The binder covers a largely nonpolar patch on a bacterial ABM domain-containing protein, running along a helical stretch, through a proline-rich loop and onto the edge of a strand. The binder is a nanobody, numbered sequentially along its chain rather than by an antibody scheme. All structures and mutation effects here are computed, not measured.

Target: MFARVITVHAQPGKIDEAATVYRDSIIPAAKNQKGFKDAMLLTDPVTGKGISVTLWETEADQKASEASGYVSQQLAKIVPLLAGPPVRESFVVSAKG

Starting nanobody, the first lead: DVQLQASGGGSVQAGGSLRLSCVASQNIKIFLWGGWYRQVPGSQRERVALIAADKASYAGSVEGRFTISRDNAKNSIYLQMNNLKPEDSAVYYCRAQYSGDYWGQGTQVTVSS

Computed backbone of the complex, before any changes:
């Protein structure tokens, strides 16, 4: 199982709107992707920092979601709310409870 | 790996227009986002514009005057700069993220009064 972690910083006062977009638009779209397992968004409302964690069955499924342009299309939904660029990282899920 | 080639800089009078181009060595469809940054001597690079798919954001100082766009068929990201001001003079860098964080070489923009 593999994780894609995307860290963002929202413009002042925009983190709640970004979280709403994540819940109502980004998560539903993710559920249609091959190999999608789970998603969560962590937010710090004081700093406007957000961390999206999405879980994928295989590395190939995760990479296919990027190569198709799907990830860029989801980022587009929140780009107007961001203060700076998204930062993408990938991980192997070594343990999960 | 990914290489970015920036071009289109030059000298122009205030009120003029320039279009910067950033050509990628790979299909830009795979990019999570692309952007343009600028730097004046003695300062840090500052974000000018960012694009993911068809949505863009801008620094306040350029909003309404600059437009970022992408053309997947040409593997290119563009910055159309209209109504240029002397304070827009800087070295402009394109930037993109895919598996890593990639920068193009700078292209100089000089706006004279």

## Step 1: position 97

In CDR3, p.Gln97Trp replaces a glutamine that packs against target Arg88 and hydrogen-bonds to its backbone. Predicted binding is worse than the current lead's, and the mutation is dropped. No reliable pose emerges; the bulky indole may fit poorly against the strand edge.

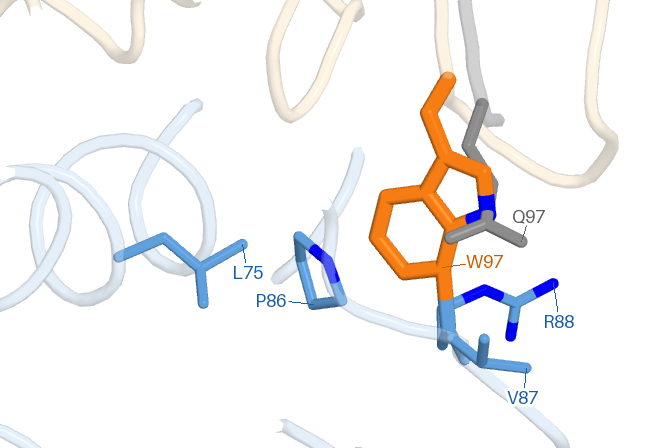
Binder p.Gln97Trp near target Pro86, Val87 and Arg88, with the old side chain gray, the new one orange and target residues blue. Each close-up shows one of several predicted models, with close polar atoms joined by dashes; the discussion ignores those that don't recur across predictions.

## Step 2: position 30

In CDR1, p.Ile30Lys changes a residue that only grazes target Glu66 and Ala67. Modelled binding improves, and this becomes the current lead. The lysine packs on target Ala67, and binder Leu32 gains target Glu66 while losing Leu75. A polar side chain may suit this peripheral position, though no salt bridge appears.

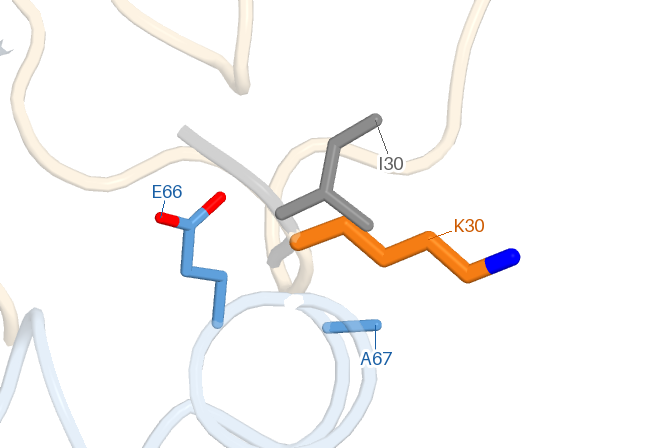
Binder p.Ile30Lys beside target Glu66 and Ala67.

## Step 3: positions 32 and 56

The pair p.Leu32Lys/p.Ala56Gly replaces a CDR1 leucine that packs on target Glu66, Val71 and Arg88 and bonds through its backbone to Ser72, plus a CDR2 alanine skimming target Val79. The prediction is strongly unfavorable, so neither is kept. The pose moves, and the lysine finds no stable partner. Positive charge near target Val71 and Arg88 is a plausible cause, although the mutations are not separated.

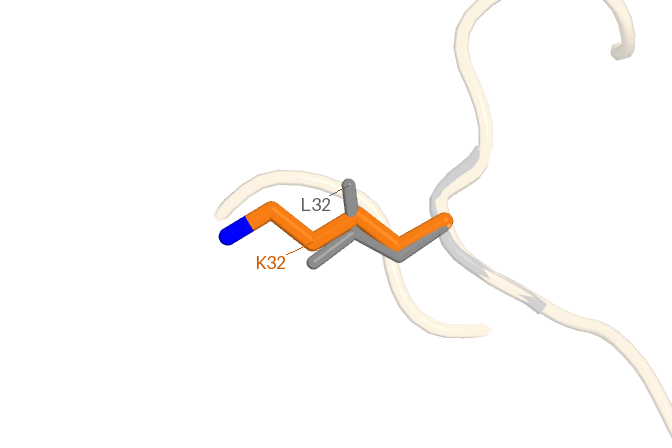
Binder p.Leu32Lys, with the earlier binder overlaid on the variant and no target residue near enough to draw.

## Step 4: position 50

In CDR2, p.Leu50Asp removes a leucine resting on target Val79 and Pro85. The computed effect on binding is negative, and the leucine stays. Aspartate makes no lasting contact, probably because these nonpolar partners cannot compensate for stripping water from a carboxylate.

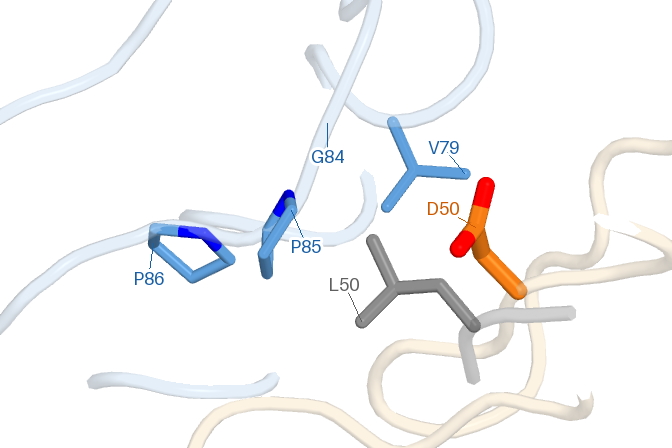
Binder p.Leu50Asp with target Val79, Gly84, Pro85 and Pro86.

## Step 5: position 55

The CDR2 mutation p.Lys55Tyr replaces a lysine lying against target Ala76 and Val79. The variant is expected to bind far worse than the current lead and is discarded. It has no dependable pose; perhaps a rigid ring cannot follow the helix surface as a flexible chain does.

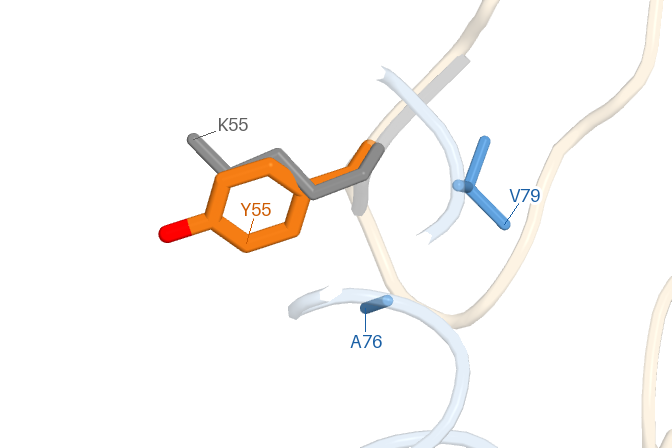
Binder p.Lys55Tyr beside target Ala76 and Val79.

## Step 6: positions 53 and 95

With p.Ala53Tyr/p.Arg95Tyr, tyrosines replace a CDR2 alanine whose backbone bonds to target Ser72 and a CDR3 arginine that brushes target Pro85. Predicted binding is severely impaired, and both are dropped. The rings pack on target Val79 and Pro85 respectively, but the binder shifts, and its residues 32 and 53 both lose their bonds to target Ser72. Either ring could be forcing the move.

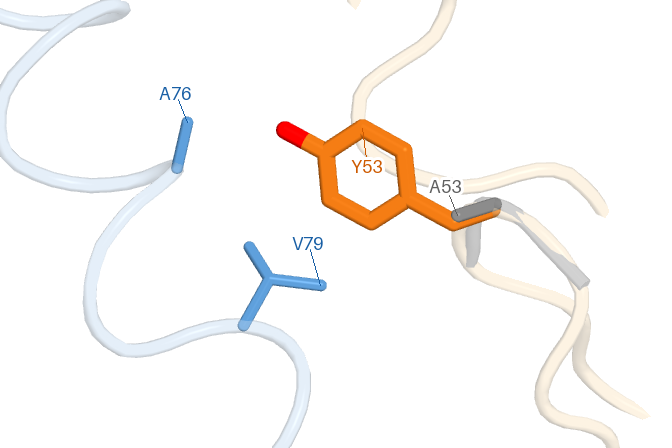
Binder p.Ala53Tyr near target Ala76 and Val79, with the earlier binder overlaid on the variant.

## Step 7: positions 32 and 57

The pair p.Leu32Tyr/p.Ser57Asp alters the leucine contacting target Glu66, Val71, Ser72 and Arg88, and a CDR2 serine packed on target Val79. The modelled result is highly unfavorable, leaving the lead unchanged. No trustworthy pose is found, which could reflect crowding by the ring, charge beside the valine, or both.

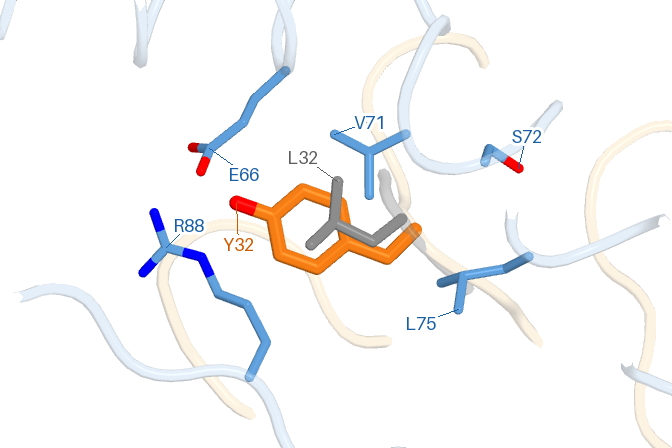
Binder p.Leu32Tyr among target Glu66, Val71, Ser72, Leu75 and Arg88.

## Step 8: position 57

Next, p.Ser57Asn changes only the serine on target Val79. The predicted effect is positive, and the mutation is carried forward. Asparagine keeps that packing and hydrogen-bonds to the backbone of target Val79 and Leu82. Its longer, neutral side chain probably reaches groups left exposed where the helix ends.

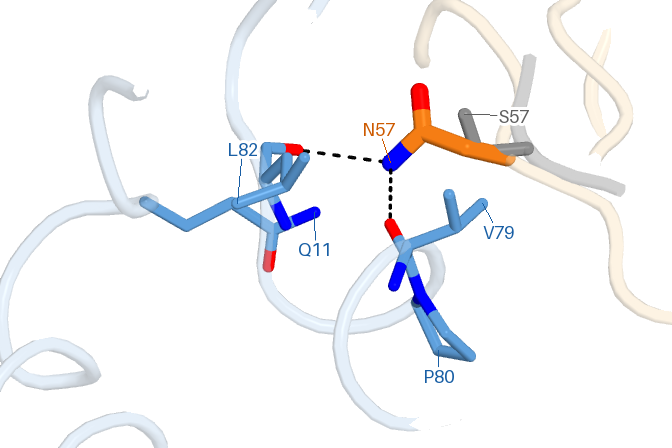
Binder p.Ser57Asn with target Gln11, Val79, Pro80 and Leu82.

## Step 9: positions 30 and 56

The pair p.Lys30Ser/p.Ala56Gly shortens the lysine on target Ala67 and the alanine just reaching target Val79 and Pro80. Computed binding is better than the current lead's, and both are adopted. These residues keep the same partners, while binder Ala53 gains target Gln73 and binder Gln97 loses its bond to target Arg88. The contacts do not explain the gain or show which mutation supplies it.

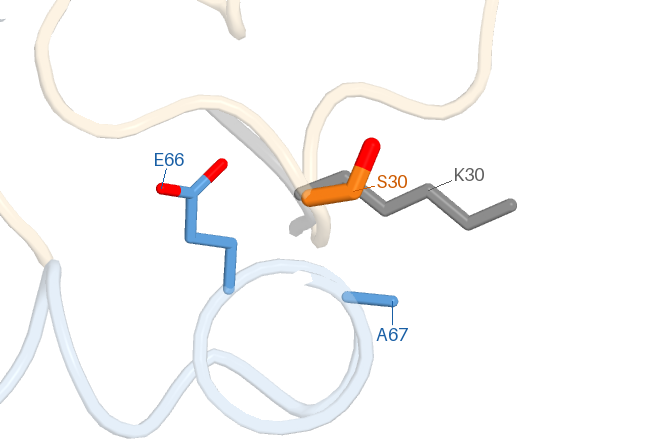
Binder p.Lys30Ser beside target Glu66 and Ala67.

## Step 10: positions 32 and 57

In p.Leu32Pro/p.Asn57Ser, the outgoing leucine touches target Glu66, Val71, Ser72, Leu75 and Arg88, and the asparagine bonds to target Val79 and Leu82. Predicted binding improves, making this the current lead. Proline packs only on target Val71 and Arg88, and the serine barely reaches Val79, but binder Lys29 settles on target Ser68 and Gly69. Proline may stiffen CDR1 in a useful shape, though this step cannot separate the mutations.

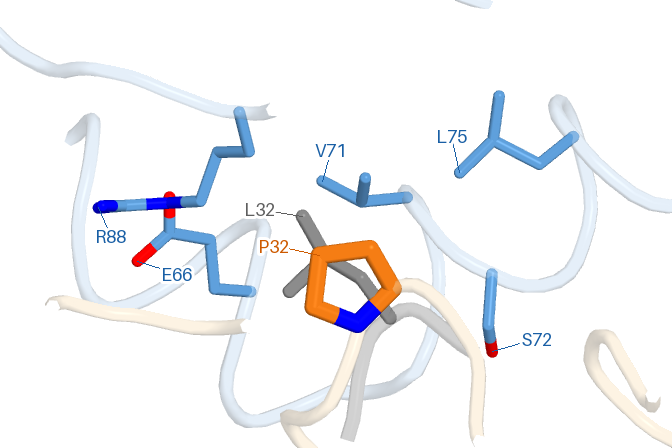
Binder p.Leu32Pro among target Glu66, Val71, Ser72, Leu75 and Arg88.

## Step 11: position 97

The mutation p.Gln97Asp replaces a glutamine now packing on target Val87 and Arg88 and bonding to the Arg88 backbone. The prediction is unfavorable, and glutamine is retained. Aspartate forms a salt bridge with target Arg88, but the packing and backbone bond go, as does binder Tyr98's bond to target Glu66. The ion pair apparently does not repay those losses.

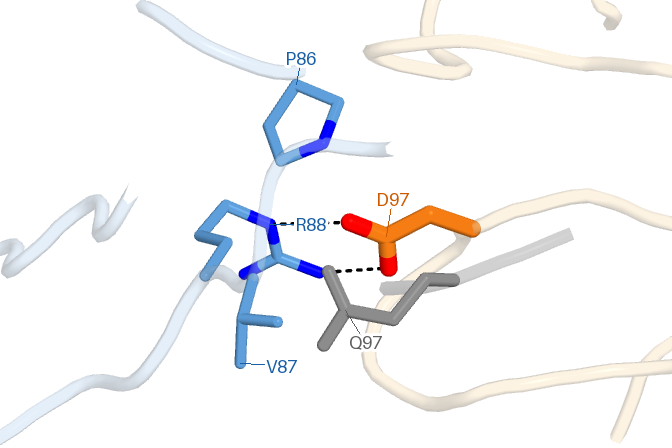
Binder p.Gln97Asp with target Pro86, Val87 and Arg88.

## Step 12: position 33

In CDR1, p.Trp33Gly removes an indole that lies on target Pro85 and Pro86 and bonds to the Pro86 backbone. The computed effect is strongly negative, so tryptophan stays. Glycine scarcely reaches the prolines, and binder Gln97 loses target Arg88. The indole likely anchors this region by offering both a flat face for proline rings and a hydrogen-bond donor.

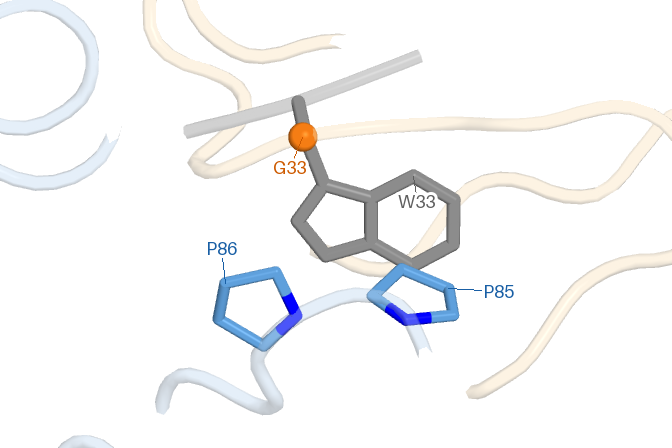
Binder p.Trp33Gly beside target Pro85 and Pro86.

## Step 13: positions 32 and 97

The pair p.Pro32Leu/p.Gln97Asp changes the proline on target Val71 and Arg88 and the glutamine on target Val87 and Arg88. Expected binding is far below the current lead's, and both are rejected. Leucine regains target Leu75 and Ser72, and the salt bridge recurs, while binder Tyr98 again loses its bond to target Glu66. The drop exceeds that for aspartate alone, suggesting that leucine adds a cost.

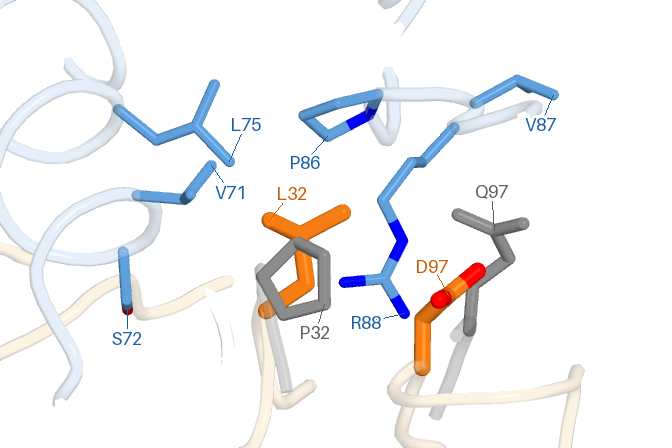
Binder p.Pro32Leu/p.Gln97Asp with target Val71, Ser72, Leu75, Val87 and Arg88.

## Step 14: positions 32 and 98

With p.Pro32Lys/p.Tyr98Ile, the same proline goes, along with a CDR3 tyrosine that packs on target Glu66 and Arg88, bonding to Glu66 and, through its backbone, to Arg88. Modelled binding is greatly impaired, and the lead stands. The binder repositions, and neither new residue holds a contact. Lysine again looks ill-suited here, but losing the tyrosine could matter as much.

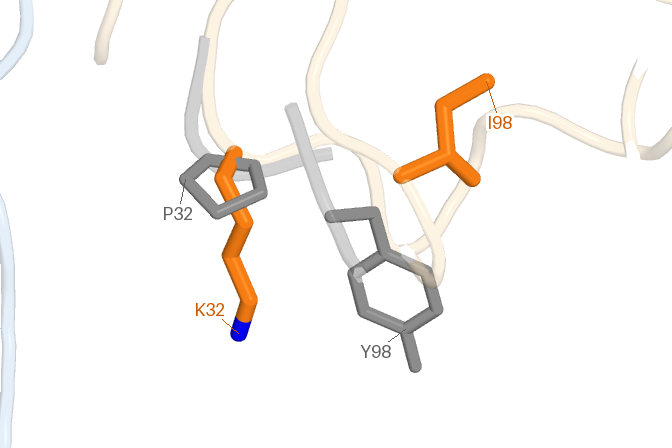
Binder p.Pro32Lys/p.Tyr98Ile, with the earlier binder overlaid on the variant and no target residue near enough to draw.

## Step 15: position 32

On its own, p.Pro32Leu replaces the proline against target Val71 and Arg88. The prediction is unfavorable, so proline remains. Leucine adds target Leu75 and a backbone bond to Ser72, yet binder Lys29, Ala53 and Gln97 lose target Gly69, Ser72 and Val87 respectively. This isolates proline's advantage, which seems to lie in how it seats the surrounding loops.

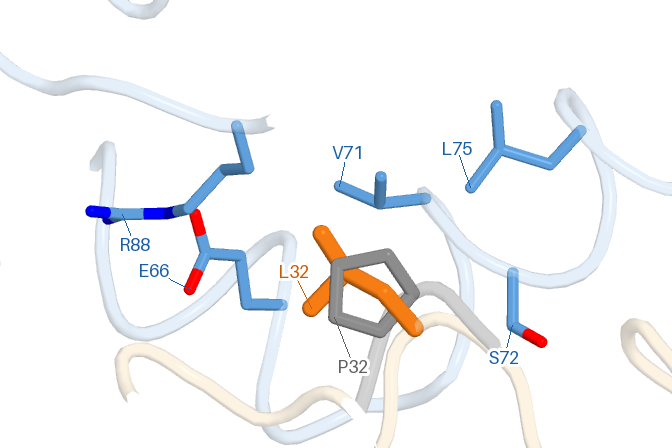
Binder p.Pro32Leu among target Glu66, Val71, Ser72, Leu75 and Arg88.

## Step 16: positions 31 and 50

The pair p.Phe31Ile/p.Leu50Lys changes a CDR1 phenylalanine that grazes target Ser72 and the leucine on target Pro85. The predicted effect is sharply negative, and neither is kept. The pose becomes uncertain. Charge at binder position 50 may again be responsible, though the phenylalanine could also support its loop.

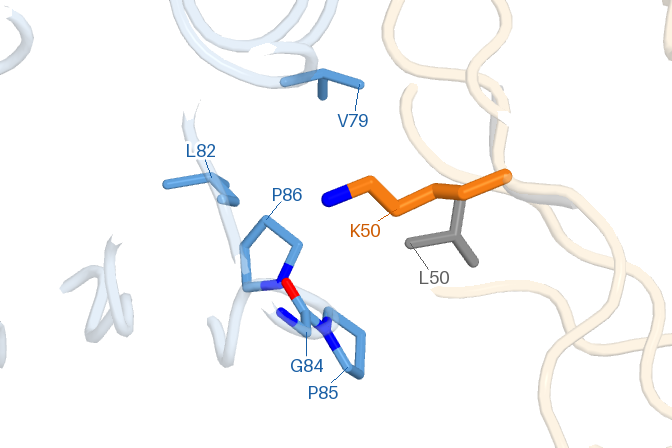
Binder p.Leu50Lys near target Val79, Leu82 and Pro85, with the variant overlaid on the earlier design.

## Step 17: position 32

The mutation p.Pro32Gly strips away the ring touching target Val71 and Arg88. Computed binding is much worse than the current lead's, and the variant is dropped. Glycine bonds through its backbone to target Ser72 but offers no packing, and binder Tyr98 loses its grip on target Glu66 and its packing on Arg88. Smallness evidently is not enough; nonpolar contact and rigidity probably both count.

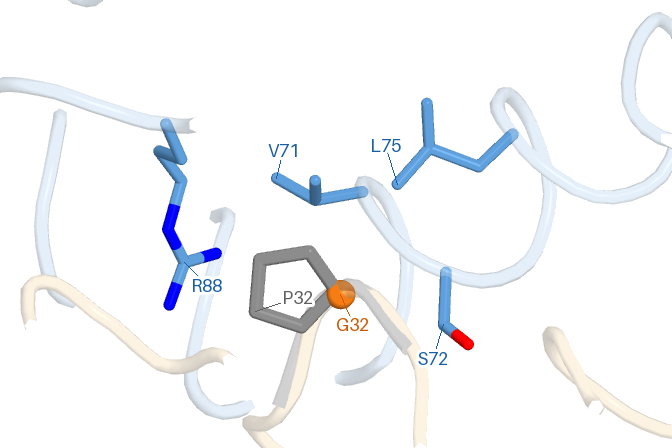
Binder p.Pro32Gly with target Val71, Ser72, Leu75 and Arg88.

## Step 18: positions 29 and 98

The pair p.Lys29Tyr/p.Tyr98Gly replaces the CDR1 lysine on target Ser68 and Gly69 and the tyrosine spanning target Glu66 and Arg88. Predicted binding is heavily impaired, so neither is adopted. Both new residues barely meet the target, and binder Trp33 slides off target Pro85 toward Leu75 and Arg88. Losing the spanning ring is a likely cause, but it is not tested alone.

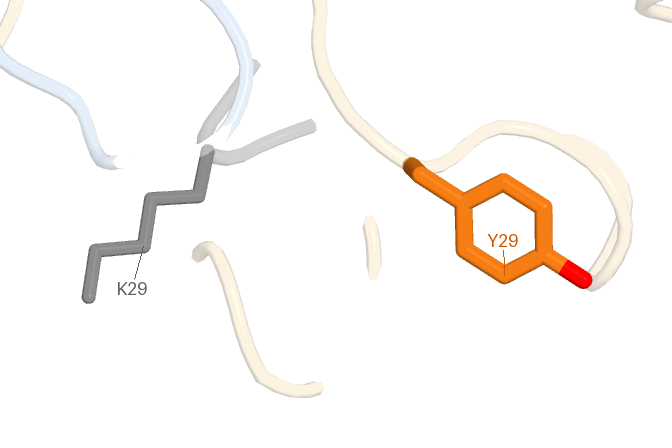
Binder p.Lys29Tyr, with the earlier binder overlaid on the variant and no target residue near enough to draw.

## What the predictions favor

The best design comes from step 10 and differs from the start by p.Ile30Ser/p.Leu32Pro/p.Ala56Gly. Its modelled interface is confident, and its predicted binding is far better than the starting nanobody's.

Final sequence: DVQLQASGGGSVQAGGSLRLSCVASQNIKSFPWGGWYRQVPGSQRERVALIAADKGSYAGSVEGRFTISRDNAKNSIYLQMNNLKPEDSAVYYCRAQYSGDYWGQGTQVTVSS

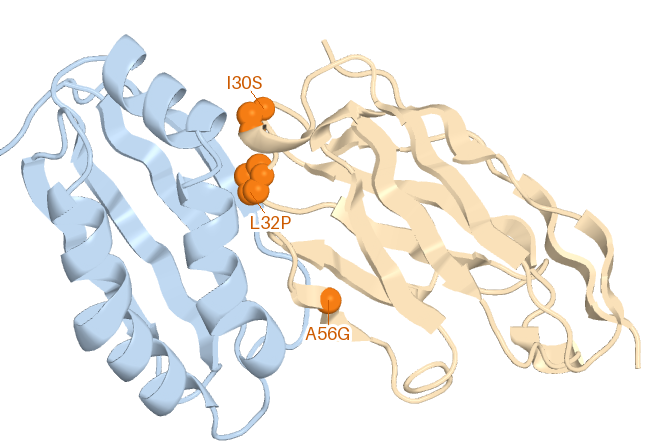
The final complex, with the target pale blue, the binder pale orange and side chains differing from the start as orange spheres.

On the target's loop and strand, the predictions favor binder Trp33 over Pro85 and Pro86, nonpolar Leu50 against Pro85, and neutral Gln97 bonding to the Arg88 backbone. Binder Tyr98 spans target Glu66 and Arg88 and looks worth keeping, although it is only ever changed in pairs.

Along the target's helical stretch, they favor compact, rigid Pro32 against Val71 and flexible Lys55 against Ala76, with small Ala52 and Ala53 lying close in between and Lys29 on Ser68 and Gly69. Polar residues suit binder position 30, and Asn57 helps in an earlier lead but is not tested with Pro32.

They disfavor charge at binder positions 32 and 50, glycine at 32 or 33, and new aromatic bulk at 55 or 97. An added salt bridge or extra contacts at one residue can still lower predicted binding when neighboring residues lose their hold.